User: A lone arginine stands among the acidic and aromatic side chains of a site on immunity protein 8, from an Actinomycetes polymorphic toxin system. I have an 89-residue helical minibinder for it.

Target: MINGGRAALKSLDLDPDPSTLPGDPSEFALIARMIVGPPDSPGEESFDVTVCSPEWLAKTCREVGGIYNARHHVVVRVEDFDVRKLRAWLAARVNEVEADTWSEIGERLGRVGYWEFEDYRT

Starting binder: MSLKDIHLRRVKFYLDRAERRIEKMAEEGKPSGSGPSPEELMEKFESRFKEYTEIKEAANSGSIDEMEEFEKKIDKLLFEMKELLKELQ

Computed backbone of the complex, before any changes:
Amino acid sequence: MINGGRAALKSLDLDPDPSTLPGDPSEFALIARMIVGPPDSPGEESFDVTVCSPEWLAKTCREVGGIYNARHHVVVRVEDFDVRKLRAWLAARVNEVEADTWSEIGERLGRVGYWEFEDYRT
Amino acid sequence: MSLKDIHLRRVKFYLDRAERRIEKMAEEGKPSGSGPSPEELMEKFESRFKEYTEIKEAANSGSIDEMEEFEKKIDKLLFEMKELLKELQ
């Protein structure tokens, strides 16, 4: 891994592709996958978040018994969903992260999304 | 998309990342000369992919119905996938 510095969002991939979602599903969810690294190198660290509607979250909470830990969720009303706005918002969350070591950067980004090395010490 | 679907898609993503890294290693001869061979790594990948498929089919058929049981199986598989990805660094 690299030494510390600043995190940069290298790419964002949405799964499923939003163009394949039903036209107005009030209960939508998708995964936003981010590749993150230092500004000056390609980086290959992966983080993801669940992007979901309030209605999806309420349904999910009921299904799991009424208490659900929505860690790494970003809630967006379906009528306000916009891939470019979402990308800009996520990039800002990533780009504001700065620390002395890459391990610390990864831990802080883990508060935003699931890090591929989360909880697995190297 | 359901919570179970989200978990399955996350695992599938890690499987796809591992496959791509193993394929790249095999093509380029990149930097693990003393570690496991691409063939050994592909065998590990295939075992994890089989586990993923079994969990997905069990969830779809209803033979894993409780979220807690499903999450335990998924967490174990995710841990094994993260170990595999670490070997590919």

How does the binder sit?

Reply: Its first helix crosses the target's strands near that arginine, Arg33, and its third meets the target's loop from Tyr114 to Tyr120. All structures and binding effects here are computed estimates, with no experiment behind them. Each trial is compared with the baseline, the best design so far.

User: What happens with R9G, F13A and Q89W?

Reply: This trial is predicted to weaken binding greatly. In the first helix, binder Arg9 had a salt bridge to target Asp15, and binder Phe13 rested on target Arg33; the terminal Gln89 only grazed target Phe117. The variant has no reliable placement, plausibly because glycine and alanine strip away that helix's grip.

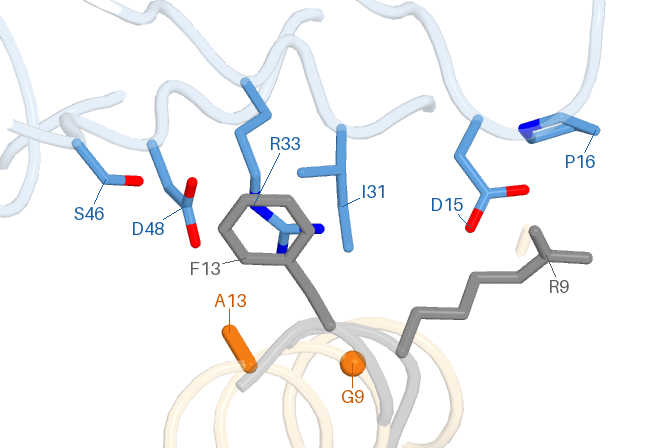
R9G and F13A near target Asp15 and Arg33, with old side chains gray, new ones orange and target residues blue. Only one of the repeated predictions is pictured each time, with dashes for its possible hydrogen bonds; the description keeps to bonds found in a majority of the models.

User: And K82S with Q89R?

Reply: The pair outperforms in silico and becomes the baseline. In the third helix, the binder's small Ser82 keeps lysine's hydrogen bond to the target's Glu118 backbone, adds one to the Glu116 backbone and touches Tyr120. Binder Arg89 forms a salt bridge with target Glu45 and lies against Phe117. Either edit could be responsible.

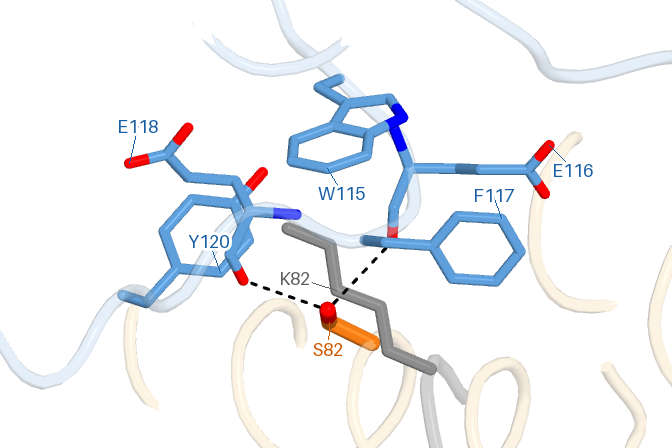
K82S beside target Glu116, Glu118 and Tyr120.

User: What about F13L and K86Y?

Reply: This is expected to be a weaker binder. Binder Leu13 still meets target Arg33 but trades Ser46 for Ile31, while the binder's Arg10 loses its salt bridge to target Asp48. In the third helix, Tyr86 adds target Tyr120 to lysine's contact with Phe117, so the cost may lie in the first helix.

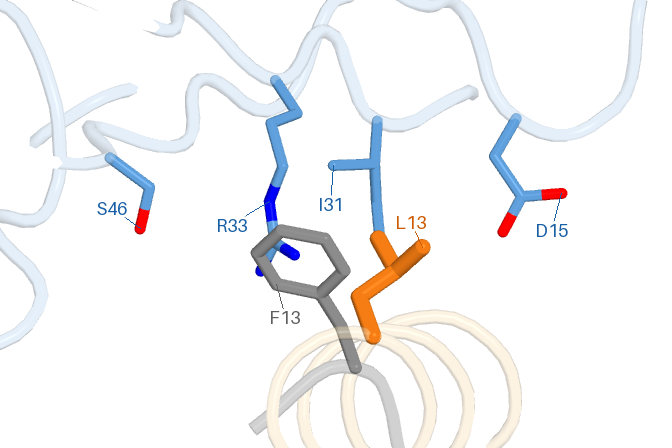
F13L near target Ile31, Arg33 and Ser46.

User: How do Y14R, L78F and F79Y fare?

Reply: They are predicted to strengthen binding, and all are kept. In the first helix, binder Tyr14 simply leaned on target Glu116; arginine also hydrogen-bonds to the backbone of Trp115 and Glu118, and its charge suits this acidic loop. In the third helix, binder Phe78 retains leucine's contact with target Tyr120, while Tyr79 leaves that ring and skims Asp119.

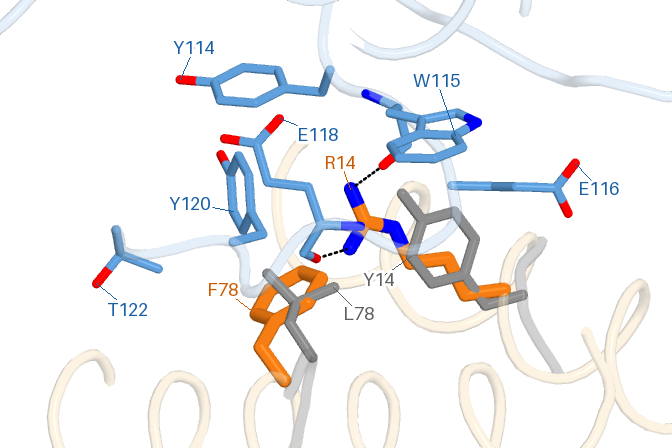
Y14R and L78F near target Trp115, Glu116, Glu118 and Tyr120.

User: What of R9G with D75E?

Reply: That design underperforms badly in silico. Binder Glu75, in the third helix, preserves aspartate's hydrogen bonds to target Thr122. Binder Gly9, however, gives up the salt bridge to target Asp15 and the backbone bond to Arg33. Glycine also destabilizes helices, making it the likelier cause.

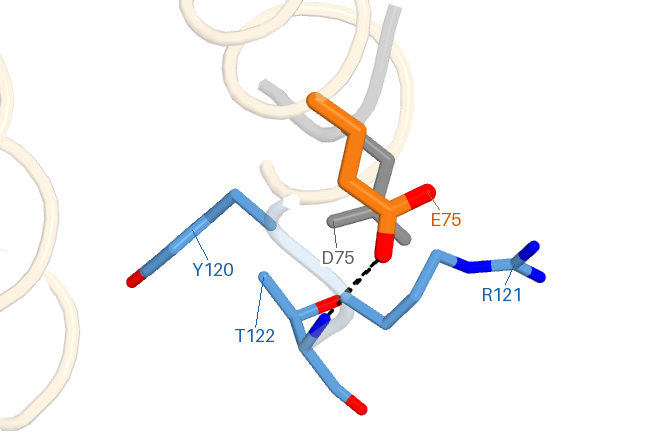
D75E beside target Thr122.

User: And R10M with K86Y?

Reply: This one is expected to be a stronger binder and becomes the baseline. Binder Arg10 had a salt bridge to target Asp48 and hydrogen bonds to Thr50 and Tyr120. Methionine instead lies against the target's hydrophobic Ile31 and Asp48, while binder Arg14 takes over the salt bridge. The binder's Tyr86 meets target Phe117 and Tyr120, where lysine now only brushed Phe117. K86Y also appeared in an unfavorable trial, so its value may depend on its partners.

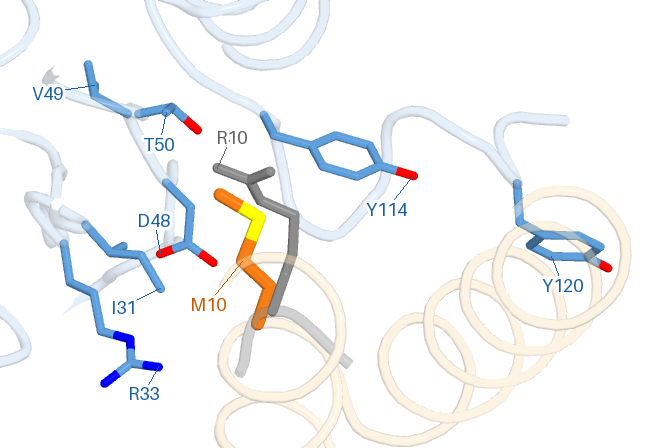
R10M near target Ile31, Asp48 and Thr50.

User: What do S82N and L85Y do?

Reply: Predicted binding weakens sharply. Binder Ser82 bonded to the backbone of target Glu116 and Tyr120; asparagine bonds to Tyr114 and the Glu118 backbone instead. One turn along, binder Tyr85 keeps leucine's contact with target Phe117 and adds Glu116. The larger side chains may crowd the loop.

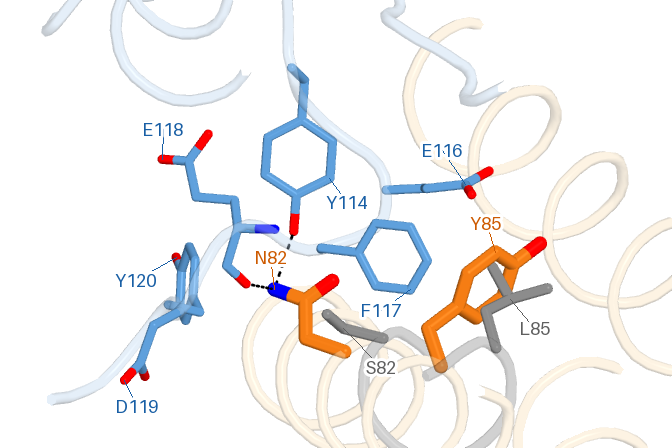
S82N and L85Y along the target loop from Tyr114 to Tyr120.

User: How about F78H, E83D and L85E?

Reply: Expect a much weaker binder from this model. Binder His78 still meets target Tyr114, but the shorter Asp83 hardly reaches target Tyr120. Binder Glu85 abandons target Phe117 and puts negative charge near Glu116, a likely source of repulsion.

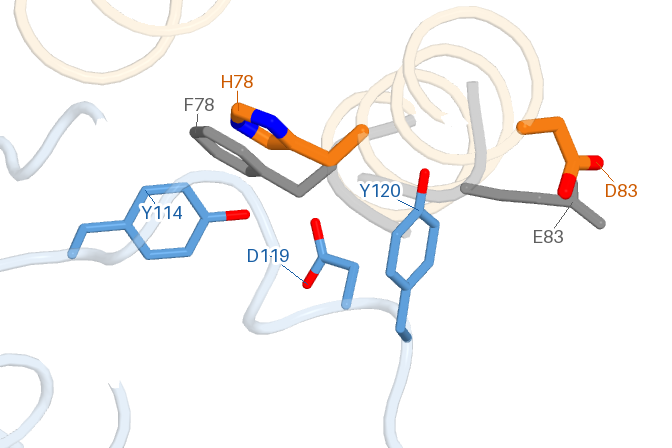
F78H and E83D near target Tyr114 and Tyr120.

User: And F78L with Y79L?

Reply: The pair underperforms in silico. Binder Leu78 stays against target Tyr114, but Leu79 loses tyrosine's packing on target Tyr120 and only grazes Asp119. Binder Ser82 also loses its bond to the target's Tyr120 backbone. Rings may support this loop better than leucines do.

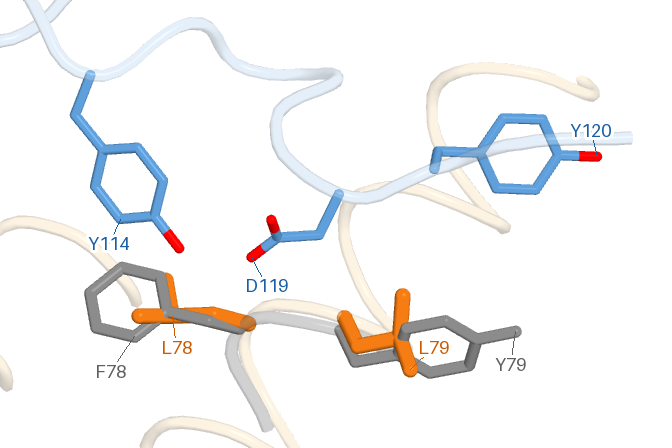
Y79L and F78L near target Tyr114, Asp119 and Tyr120.

User: What about S2L and M67F?

Reply: Predicted binding is essentially unchanged, so the baseline stays. In the binder's opening loop, Leu2 only brushes target Trp56, as serine did, along with Glu63. In the third helix, Phe67 takes over methionine's contact with target Val64.

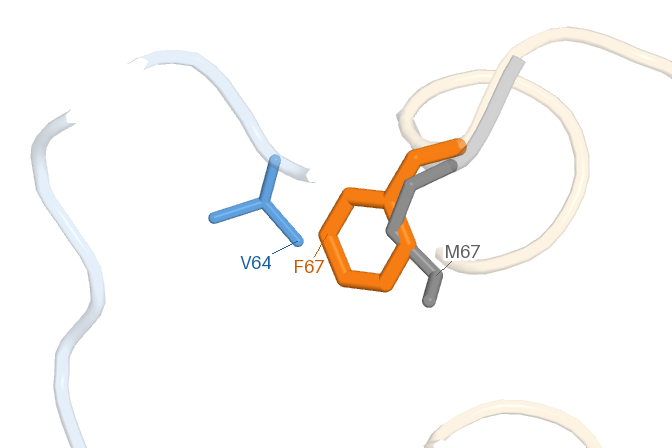
M67F beside target Val64.

User: L3M and R89K?

Reply: They perform on a par with the baseline in silico and are not adopted. Early in the first helix, binder Met3 covers target Trp56, Thr60 and Tyr68 as leucine did. Binder Lys89 rests on target Phe117 like arginine. Both edits conserve the chemistry.

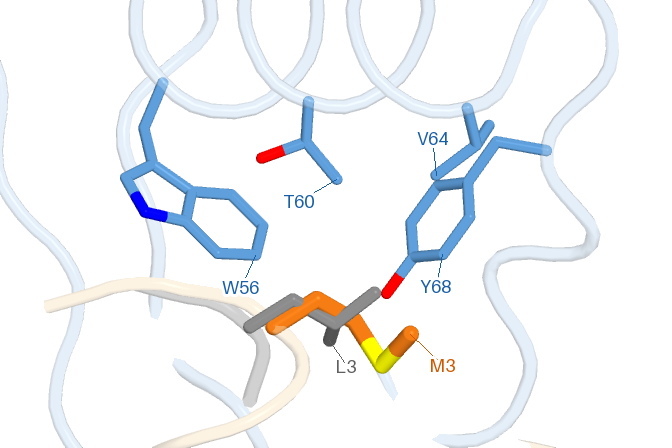
L3M among target Trp56, Thr60 and Tyr68.

User: What comes of F13N and L85K?

Reply: They are predicted to weaken binding substantially. Binder Lys85 keeps target Phe117 and gains a salt bridge to Glu116 and a bond to the Glu44 backbone. Binder Asn13 keeps target Arg33 but loses Ser46. The new polar contacts may not make up for the lost hydrophobic surface.

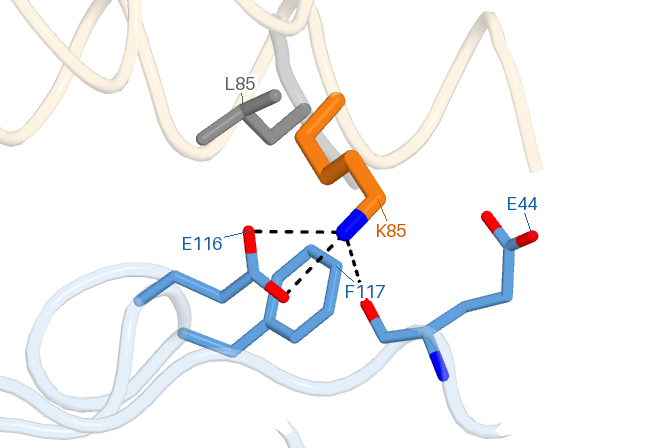
L85K near target Glu44, Glu116 and Phe117.

User: And R14Y, F78L and S82K?

Reply: Restoring these starting residues is expected to give a weaker binder. Binder Tyr14 touches target Tyr114 and Glu116 but cannot form the salt bridge to Asp48. Binder Leu78 scarcely reaches target Tyr114, and Lys82 spreads along the loop without serine's backbone bonds to target Glu116 and Tyr120.

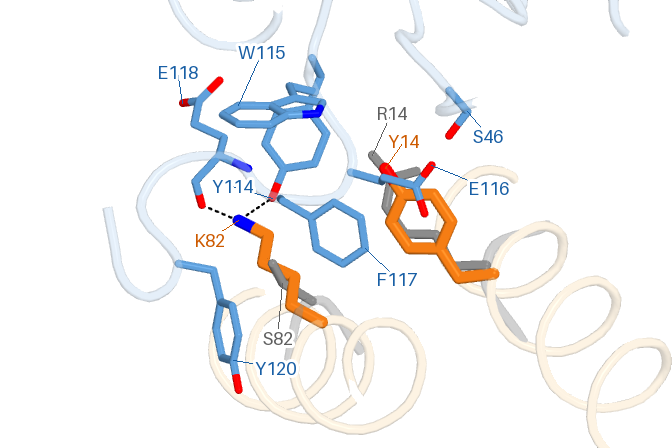
S82K and R14Y near target Tyr114, Glu116 and Tyr120.

User: How does R9W with S82N do?

Reply: It underperforms severely in silico. No dependable arrangement emerges, so the new contacts are unknown. Tryptophan cannot replace binder Arg9's charge pairing with target Asp15, and asparagine may again disturb the fit that Ser82 had against the target's loop.

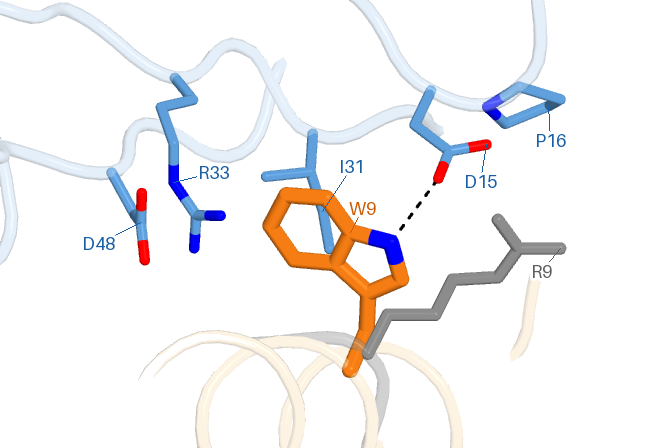
R9W near target Asp15, Ile31 and Arg33.

User: What about I6V and F13V?

Reply: Binding is predicted to weaken. Both edits shrink side chains in the binder's first helix: Val6 keeps target Ile31 but loses Trp56, and Val13 keeps target Arg33 but loses Ser46. Valine seems too short to span either pair.

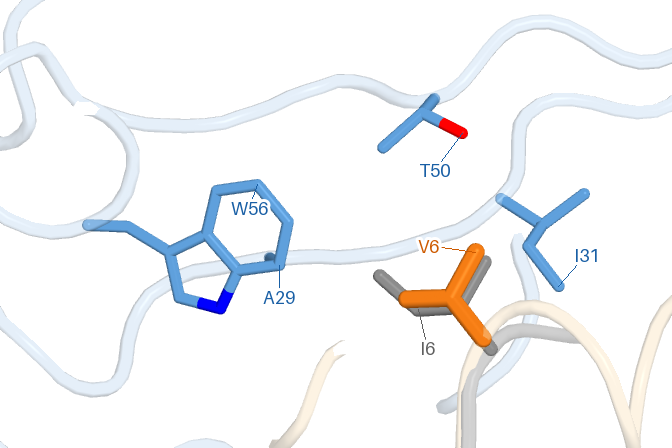
I6V near target Ile31 and Trp56.

User: And I6Y with R14M?

Reply: This is expected to be a far weaker binder, and its position on the target is uncertain. Tyrosine may be too bulky where binder Ile6 fitted against target Ile31 and Trp56, and methionine lacks the charge that paired binder Arg14 with target Asp48.

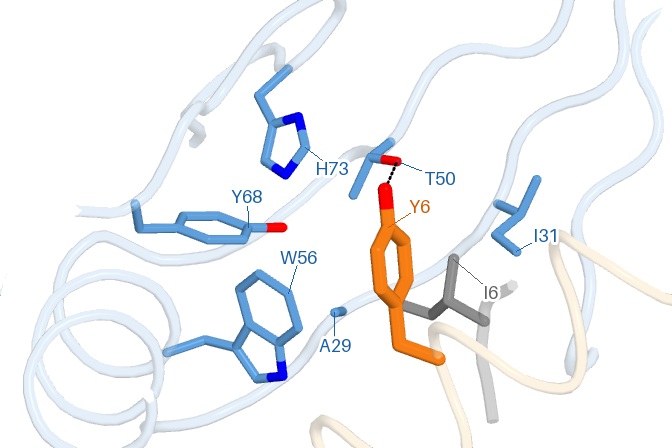
I6Y near target Ile31 and Trp56.

User: What do F13D and R17M bring?

Reply: A large drop in predicted binding. Binder Asp13 gains a salt bridge to target Arg33 but sits near the like-charged Asp48. A turn further on, binder Met17 touches target Ser46, forfeiting arginine's salt bridge to Glu116 and its bond to the Glu44 backbone. Both edits make the binder more negative against an acidic surface.

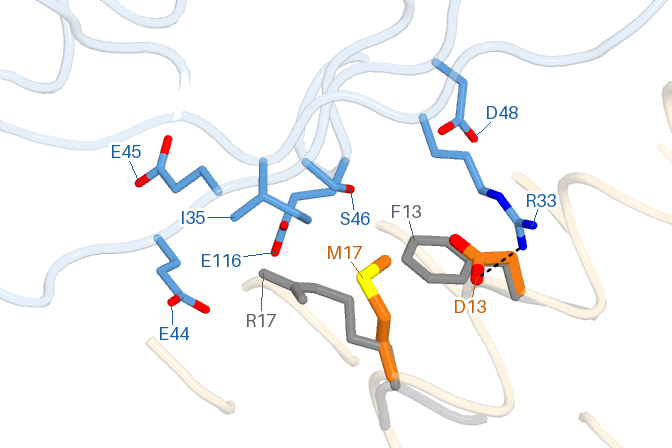
R17M and F13D near target Arg33, Glu44, Asp48 and Glu116.

User: How about F13M, R14Y and K56E?

Reply: The trio underperforms heavily in silico. Binder Met13 keeps target Arg33 but swaps Ser46 for Ile31, and Tyr14 again gives up the salt bridge to target Asp48. Binder position 56, in the second helix, has no lasting target contact with either side chain, so contacts cannot explain any part it plays.

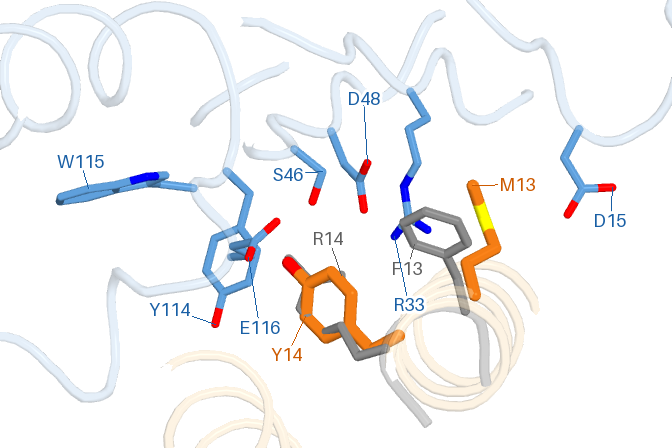
R14Y and F13M near target Arg33, Asp48 and Tyr114.

User: Which design comes out best?

Reply: The one carrying R10M, Y14R, L78F, F79Y, K82S, K86Y and Q89R. It is predicted to bind much more strongly than the start, with a confidently modeled interface.

Final binder: MSLKDIHLRMVKFRLDRAERRIEKMAEEGKPSGSGPSPEELMEKFESRFKEYTEIKEAANSGSIDEMEEFEKKIDKLFYEMSELLYELR

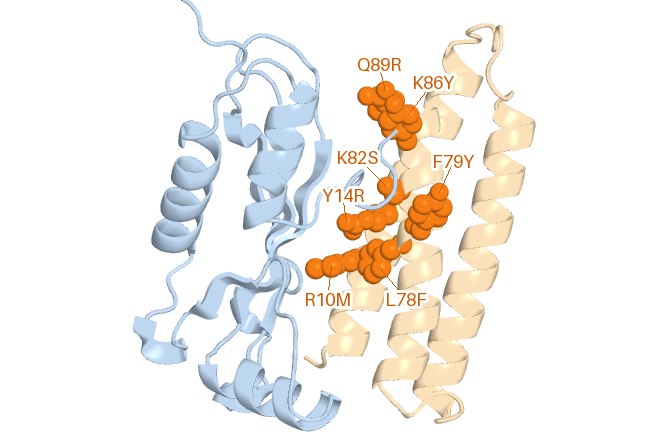
The final complex, with the target pale blue, the binder pale orange and side chains that differ from the start as orange spheres.

User: So what does this target want from a binder?

Reply: Edits came in groups, so individual roles are inferred. On the binder's first helix, the predictions favor arginines at 9, 14 and 17, facing target Asp15, Asp48 and Glu116. Between them they favor hydrophobic side chains: leucine or methionine at 3 and isoleucine at 6 by target Trp56, methionine at 10 on Ile31, and phenylalanine at 13 across Arg33 and Ser46.

On the binder's third helix, they favor a small serine at 82 to bond with the target loop's backbone, flanked by rings at 78, 79 and 86 and leucine at 85 against target Tyr114, Phe117 and Tyr120. Binder positions 2 and 67 appear tolerant, and 89 accepts arginine or lysine.

The predictions argue against removing the first helix's favored arginines, replacing binder Phe13, resizing Ile6, enlarging Ser82, or placing acidic side chains near target Asp48 and Glu116.